# Interface replacements in a nanobody against a DUF3303 family protein

## The starting design

The target is a DUF3303 family protein from Acidobacteriota, or possibly one domain of it, and the binder is a 122-residue nanobody. Residues are numbered sequentially along each chain, not by an antibody scheme. All structures and binding effects described here are computed predictions, not laboratory results.

Target: MLFMISYSFASHDRDMVQERFKKTGGGPGAGVTMLGRWHDVGGGRGFVLAESNDGVAIGTWLQEWTDALEFEVTPVNNDEDVMKVLGA

Starting design: QVQLQESGGGLVQAGGSLRLSCAASGRTDEIGLMGWFRQAPGKEREFVAAVQWYLGETYNADSVKGRFTISRDNAKNTVSLQMNSLKPEDTAVYYCAAGNNFLTDEDRFDYWGQGTQVTVSS

Here is the predicted structure of the unmutated complex.
């Protein structure tokens, strides 16, 4: 299952968030595949396309960051998935 | 886990070319970035090049820009490093590496091949 994950943080948390990212890499643990990651040029937010069949794996990953980041986690379909939904 | 197998190393004269390949097997759905590091005798292992497994974005160390090209093969389980205009200082053991991250620091790579020797003679 594909997830579009967006996150944001307050400007006063920027330095701490960026330092933790430099130290940890911000990558997921087992059970989650990162397909792409993008950082807003203006800062303060970012976007990840991820794949997983385990909501606990997603939650465990994001829990490392919920002290400073606010997440929106949206399950999404690609074009092949949409065609299956449409009966093609 | 992920297993990585390098091929294509060898001896070449300066100015020559080699193509390295690395095949990934096992749980390749845990790969975000795949690429190459190298270690010359008496030196620390250094980043050479990498490609994002799914989206194909590439990264090159400054020392190899314009000479080395990393590409992902059609099967998505193999990456290749085309090395052109080889110099004696490119002599090293080349290691294929993969990790579930997009940062190129060595500690972000969880899986490593056994290495293949590249020797560039003058």
């Amino acid at each position: 299952m594909l997830f579009m994950i967006s996150y944001s943080f307050a400007s006063h948390d920027r330095d701490m968030v960026q330092e933790r990212f430099k130290k940890t890499g911000g990558g997921p643990g087992a059970g989650v595949t990162m397909l792409g990651r993008w950082h807003d040029v203006g800062g303060g937010r970012g976007f990840v396309l991820a794949e997983s069949n385990d909501g606990v794996a997603i939650g465990t990953w994001l829990q490392e960051w919920t002290d400073a980041l606010e997440f929106e986690v949206t399950p999404v379909n690609n074009d092949e998935d949409v065609m299956k939904v449409l009966g093609a | 886990q992920v297993q990585l197998q390098e091929s294509g190393g060898g001896l070449v004269q300066a100015g020559g070319s080699l193509r390295l390949s690395c095949a990934a097997s096992g749980r390749t759905d845990e790969i975000g970035l795949m690429g190459w590091f190298r270690q010359a005798p008496g030196k620390e292992r250094e980043f050479v090049a990498a490609v994002q497994w799914y989206l194909g974005e590439t990264y090159n160390a400054d020392s190899v820009k314009g000479r080395f090209t990393i590409s992902r093969d059609n099967a998505k389980n193999t990456v290749s490093l085309q090395m052109n205009s080889l110099k004696p200082e490119d002599t090293a053991v080349y290691y294929c590496a993969a990790g579930n991250n997009f940062l190129t620091d060595e500690d972000r790579f969880d899986y490593w091949g056994q290495g293949t020797q590249v020797t560039v003679s003058s």

The nanobody sits across a target strand (Thr33 to Trp38), the preceding loop and a helix end (Phe21 to Thr24). CDR1 and CDR2 lie against the strand, while CDR3 reaches all three elements. Each variant is compared with the incumbent, the best design up to that point.

## CDR1 and the surrounding contacts

I31S replaces a CDR1 isoleucine that only grazes target Thr33. Predicted binding is sharply reduced, and no reliable pose emerges. So light a contact does not explain the loss; Ile31 may instead support the loop's shape.

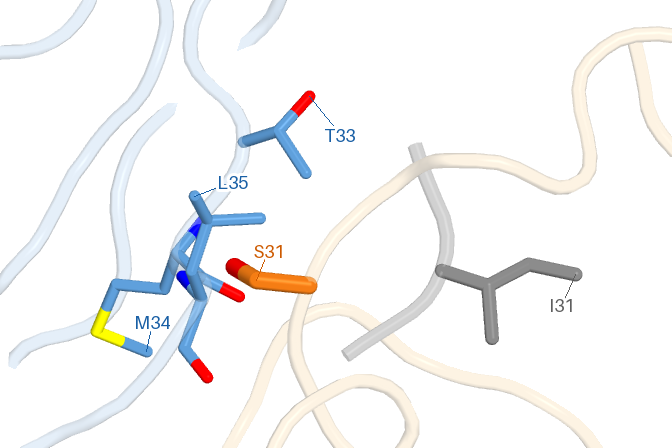
I31S overlaid on the incumbent's pose near target Thr33, Met34 and Leu35, with the old side chain gray, the new one orange and target residues blue. Each close-up shows one of several predicted models, with close polar atoms joined by dashes; only those that persist from model to model count as bonds in the text.

L103V+R108Q alters CDR3, where Leu103 rests on target Phe21 and Gly25, and Arg108 lies on Thr24 and Gly25 while hydrogen bonding to the backbone of Lys22 to Thr24. The calculation strongly disfavors the pair, leaving its placement uncertain. Both side chains are shorter and may cover the helix end poorly.

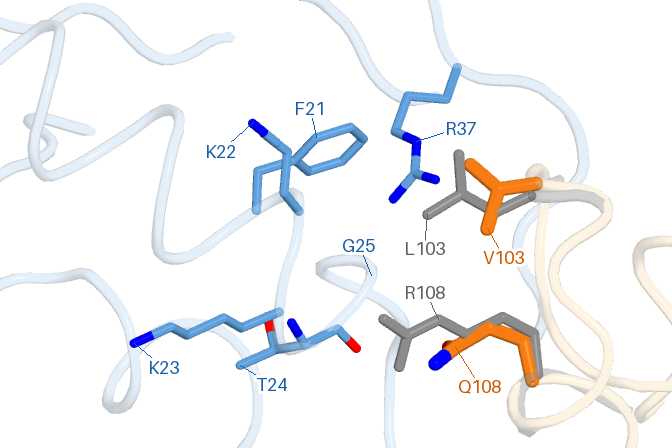
L103V+R108Q overlaid on the incumbent's pose beside target Phe21 to Gly25 and Arg37.

In D29S+Y54S, the outgoing Asp29 makes a backbone hydrogen bond with target Thr33, and Tyr54 lies against Thr33 and Leu35. This variant is expected to be a much weaker binder and has no dependable pose. Losing the ring's surface is a plausible cause, though the two effects cannot be separated.

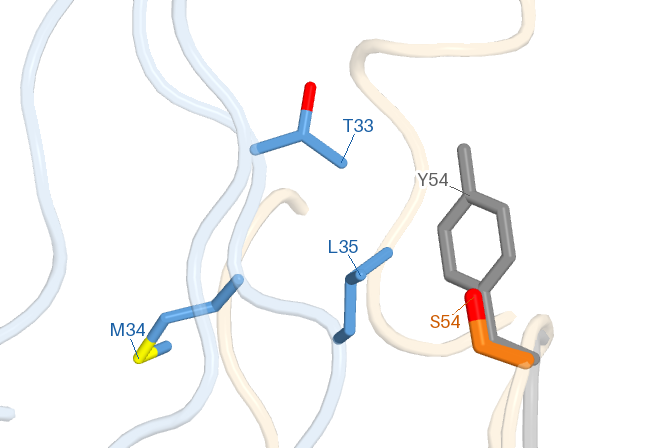
Y54S overlaid on the incumbent's pose near target Thr33, Met34 and Leu35.

E30R reverses the charge of a residue that brushes target Gly31 and Thr33. It is predicted to weaken binding. The pose is unresolved, and the original contacts offer no clear reason.

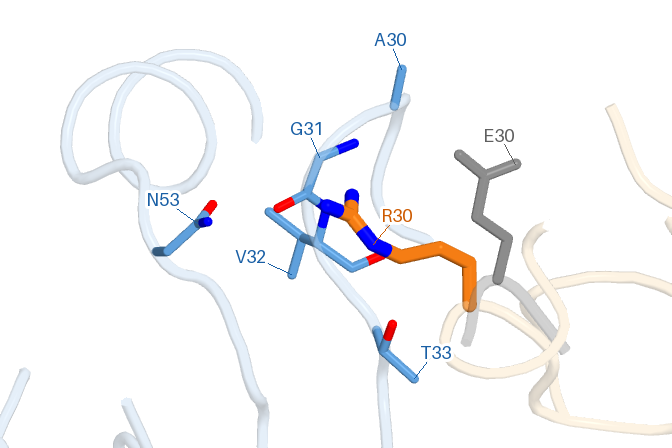
E30R beside target Ala30 to Thr33 and Asn53.

G32S adds a side chain where binder Gly32 makes only faint contact with target Met34. Predicted binding is improved, and the replacement is carried forward. Ser32 hydrogen bonds to the Met34 backbone, probably anchoring CDR1 to the strand with little added bulk.

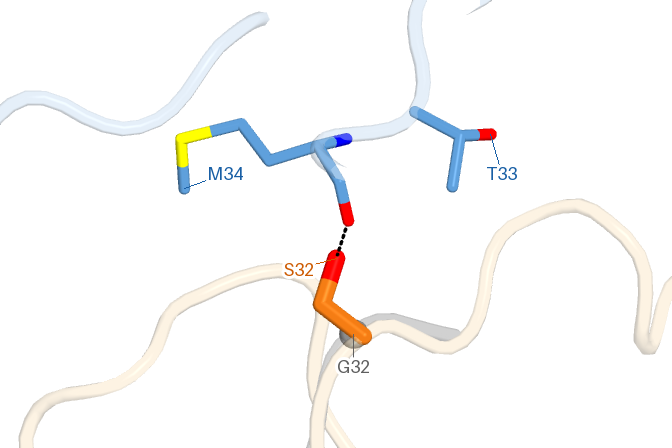
G32S next to target Thr33 and Met34.

## The target strand and adjoining loop

Y54R+D107E replaces the tyrosine on target Thr33 and Leu35, along with an aspartate that has no persistent target contact. The pair is computed to be favorable and becomes the incumbent. Arg54 retains packing on Leu35 and forms a salt bridge with target Glu51, while Glu107 remains unengaged. The salt bridge is the likelier source of the gain, although this variant does not isolate it.

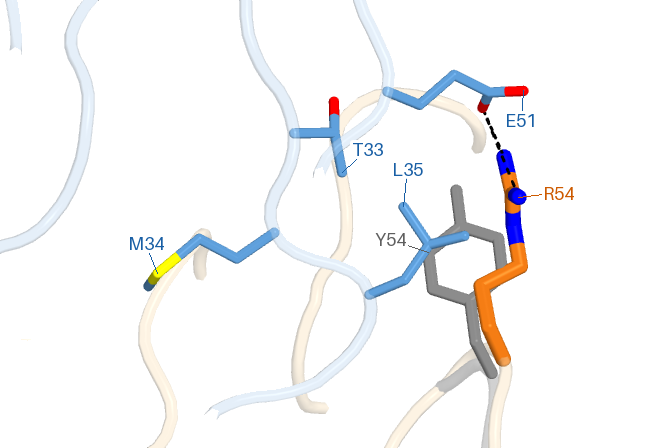
Y54R with target Thr33, Met34, Leu35 and Glu51.

S32G+F102Y removes the serine bonded to target Met34 and adds a hydroxyl to Phe102, which lies along target Met34 to Arg37. The pair is predicted to weaken binding greatly, and no pose is trustworthy. Reverting Ser32 gives up an earlier gain, and the hydroxyl may also fit poorly against the strand.

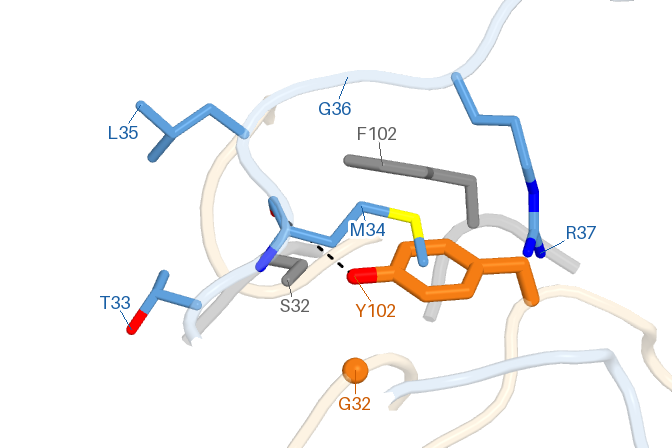
S32G+F102Y along target Thr33 to Arg37.

L55F+N100T changes Leu55, which contacts target Leu35 and Trp38, and Asn100, which in the incumbent rests on Pro28 and hydrogen bonds to the Val32 and Met34 backbone. The combination is computed to be highly unfavorable and cannot be placed reliably. The ring could crowd its site, or threonine could miss the amide's bonds.

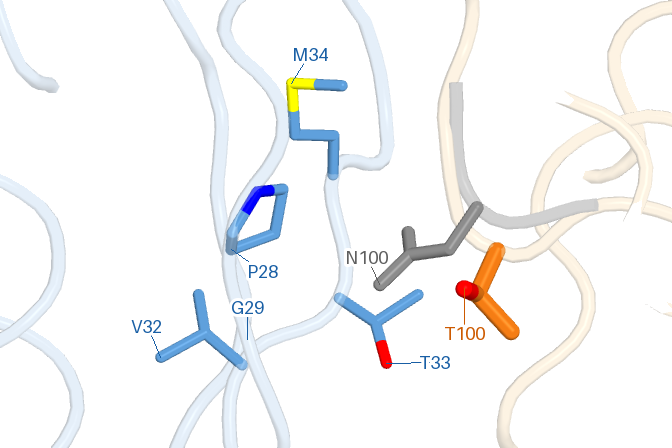
N100T overlaid on the incumbent's pose among target Pro28, Gly29 and Val32 to Met34.

N100R alone replaces that same doubly bonded asparagine. The variant is expected to be a weaker binder. Arg100 bonds to the target Gly29 backbone but loses the original contacts, suggesting that a compact amide better matches this loop.

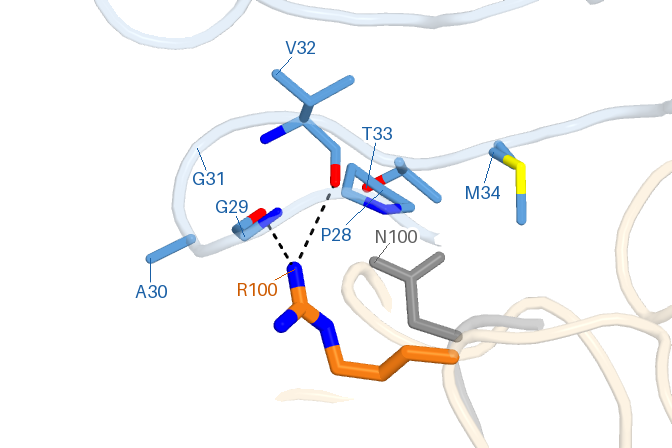
N100R against target Pro28 to Met34.

D29V+L55I puts beta-branched residues in place of the aspartate at target Thr33 and the leucine on Leu35 and Trp38. Predicted binding is greatly reduced, with no settled pose. Branching near the backbone could disturb either loop, even though position 55 stays hydrophobic.

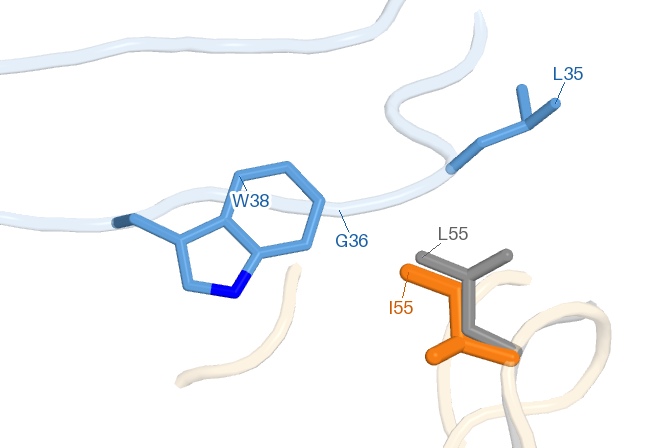
L55I overlaid on the incumbent's pose near target Leu35, Gly36 and Trp38.

S32T+L103Y enlarges both the serine bonded to target Met34 and the leucine on Phe21 and Gly25. It is strongly disfavored by the calculation, and its orientation is unclear. Either site may lack room for the extra atoms.

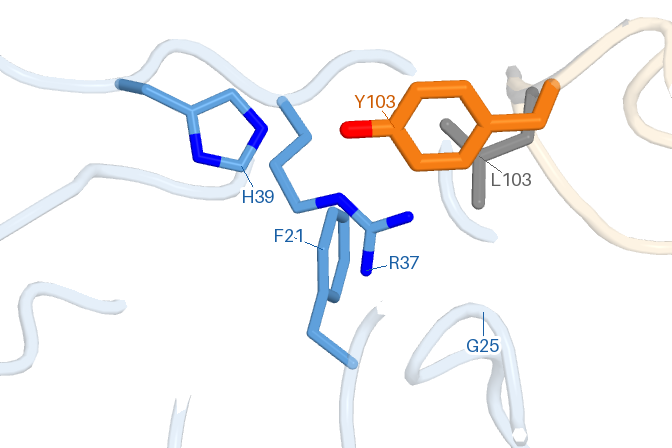
L103Y near target Phe21, Gly25, Arg37 and His39.

## CDR2 and CDR3 side chains

R54Q neutralizes the arginine that contacts target Leu35 and pairs with Glu51. The replacement is computed to be unfavorable. Gln54 keeps the Leu35 contact without the salt bridge, which supports a contribution from the ion pair.

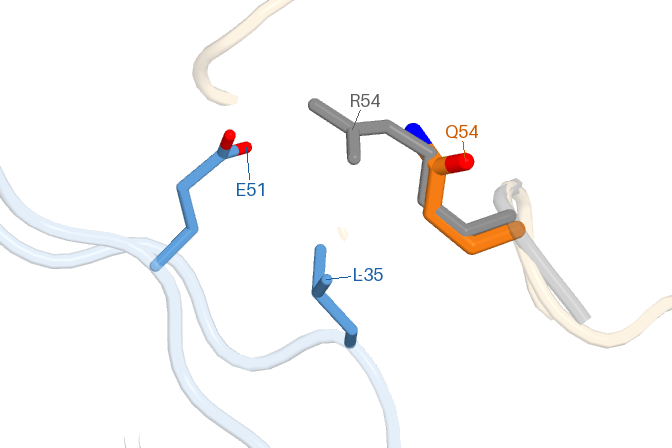
R54Q with target Leu35 and Glu51.

L55F+R108S changes the leucine on target Leu35 and Trp38 and truncates the arginine at the helix end. A much weaker binder is expected, and the model finds no convincing arrangement. Both variants containing Phe55 fare poorly, but each carries a second replacement; here, lost coverage of Thr24 and Gly25 could also be responsible.

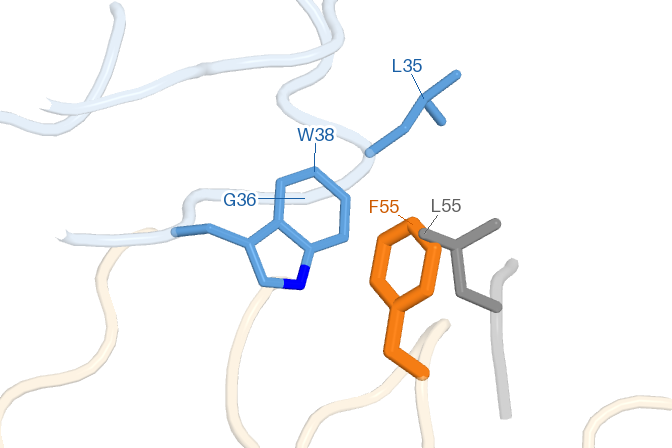
L55F beside target Leu35, Gly36 and Trp38.

F102I exchanges the ring lying along target Met34 to Arg37 for a branched aliphatic group. Predicted binding is markedly reduced. Ile102 still touches Met34, Gly36 and Arg37, but not Leu35. Binder Asn100 also loses its Pro28 packing and both original hydrogen bonds, bonding instead to the Pro28 backbone. The flat ring therefore appears both to cover the strand and to position nearby CDR3 residues.

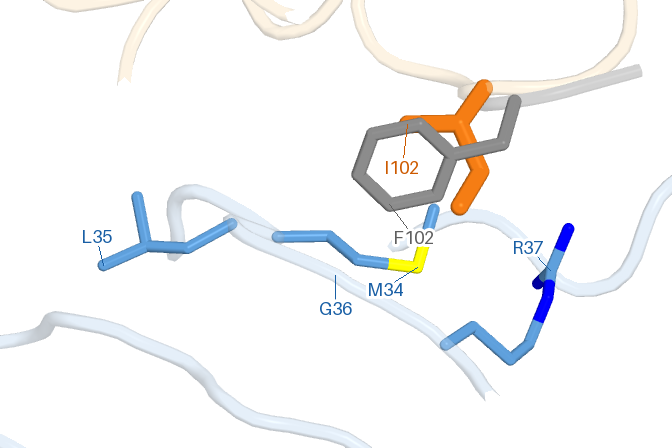
F102I against target Met34 to Arg37.

N100S+T104V shortens the asparagine that bridges target Pro28, Val32 and Met34, and replaces a threonine with no lasting target contact. The calculation heavily disfavors it and yields no credible pose. Serine may be too short to make both backbone bonds, though an effect of Val104 is not excluded.

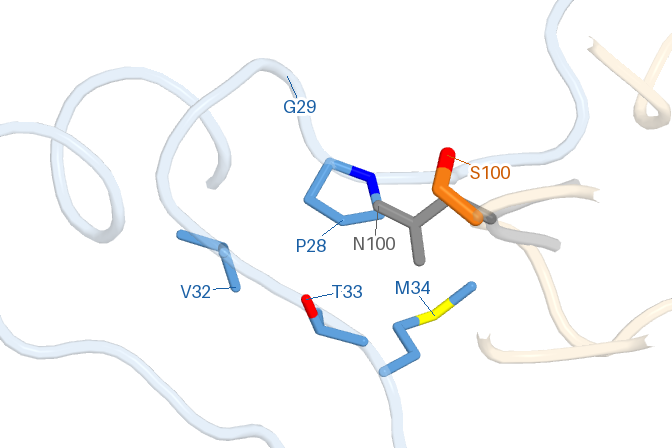
N100S overlaid on the incumbent's pose near target Pro28, Gly29 and Val32 to Met34.

## The strand contacts and the helix end

E30K+S32V replaces the glutamate that skims target Thr33 and the serine bonded to Met34. The pair is predicted to weaken binding severely, and the pose is indeterminate. Valine lacks a hydroxyl, and lysine repeats the charge reversal of E30R, so both may contribute.

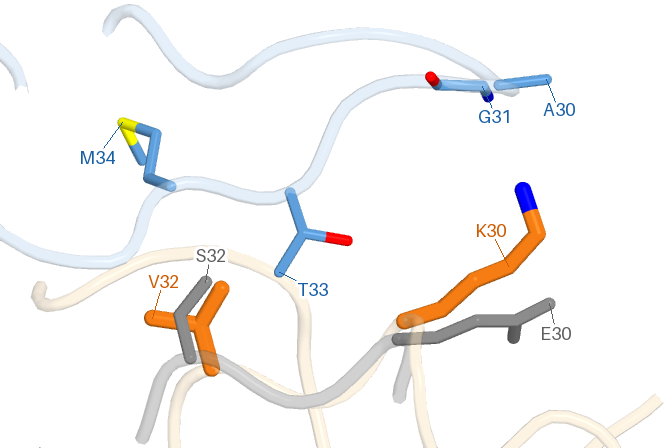
E30K+S32V near target Ala30, Gly31, Thr33 and Met34.

L55Q introduces a polar amide where leucine meets target Leu35 and Trp38. It is computed to be very unfavorable. Gln55 gains a hydrogen bond to the Leu35 backbone, which apparently cannot compensate for the lost nonpolar packing.

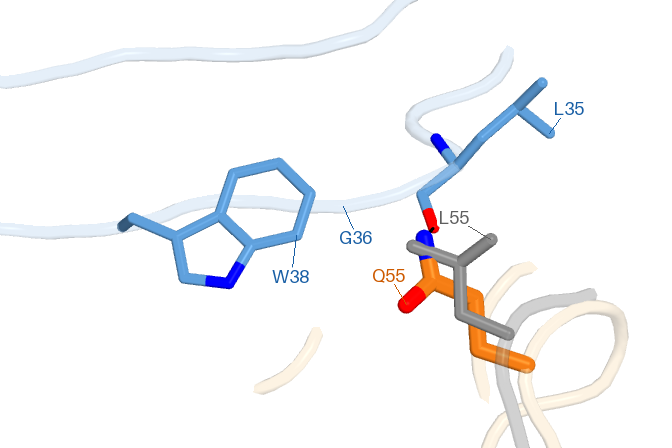
L55Q with target Leu35, Gly36 and Trp38.

R54K keeps the positive charge of the residue that touches target Leu35 and Glu51. Predicted binding is reduced. Lys54 contacts Leu35 but forms no salt bridge, so arginine's reach and guanidinium geometry seem to matter beyond charge alone.

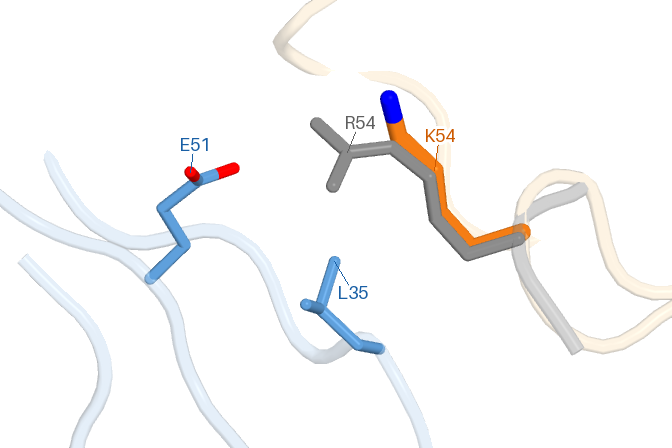
R54K with target Leu35 and Glu51.

M34V+R108F changes the binder's own Met34, which has no regular target contact, and the arginine that covers target Thr24 and Gly25 and bonds to the helix-end backbone. The pair is predicted to strengthen binding and is adopted. Phe108 keeps the packing without any of the hydrogen bonds, while binder Val34 stays off the target. A broad ring may suit this surface, but Val34 could also help indirectly.

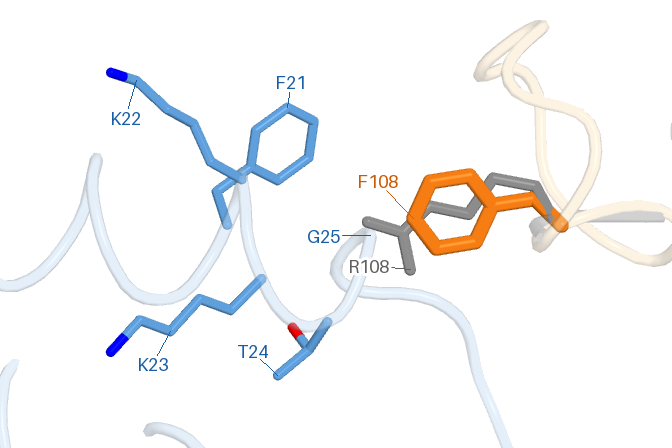
R108F beside target Phe21 to Gly25.

## The resulting interface

The best design carries G32S+M34V+Y54R+D107E+R108F. It is expected to be a much stronger binder than the starting design, and its interface is modelled with moderate confidence.

Final design: QVQLQESGGGLVQAGGSLRLSCAASGRTDEISLVGWFRQAPGKEREFVAAVQWRLGETYNADSVKGRFTISRDNAKNTVSLQMNSLKPEDTAVYYCAAGNNFLTDEEFFDYWGQGTQVTVSS

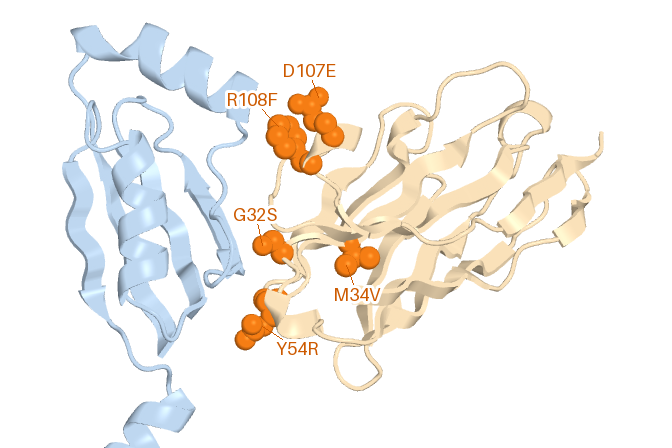
The whole final complex, with the target pale blue, the binder pale orange and side chains that differ from the start as orange spheres.

## What the predictions favor

Along the target strand, the predictions favor a small hydroxyl, binder Ser32, at the Met34 backbone, and arginine at binder position 54 to span Leu35 and Glu51. Nonpolar packing comes from binder Leu55 on Leu35 and Trp38, and from the flat ring of Phe102 over Met34 to Arg37. The compact amide of binder Asn100 suits the Val32 and Met34 backbone beside Pro28.

Toward the helix, binder Leu103 covers target Phe21 and Gly25, and Phe108 covers Thr24 and Gly25, although support for both comes only from paired replacements. Binder Asp29 retains its backbone bond with Thr33. Asn101, never varied, hydrogen bonds to target Gly25 and Arg37.

Single replacements in the binder argue against serine at 31, arginine at 30 or 100, lysine or glutamine at 54, glutamine at 55 and isoleucine at 102. Paired replacements more tentatively discourage beta-branching at 32, resizing Leu103 and short polar residues at 108. Overall, the predictions favor an added hydrogen bond or salt bridge when the existing nonpolar packing is largely preserved.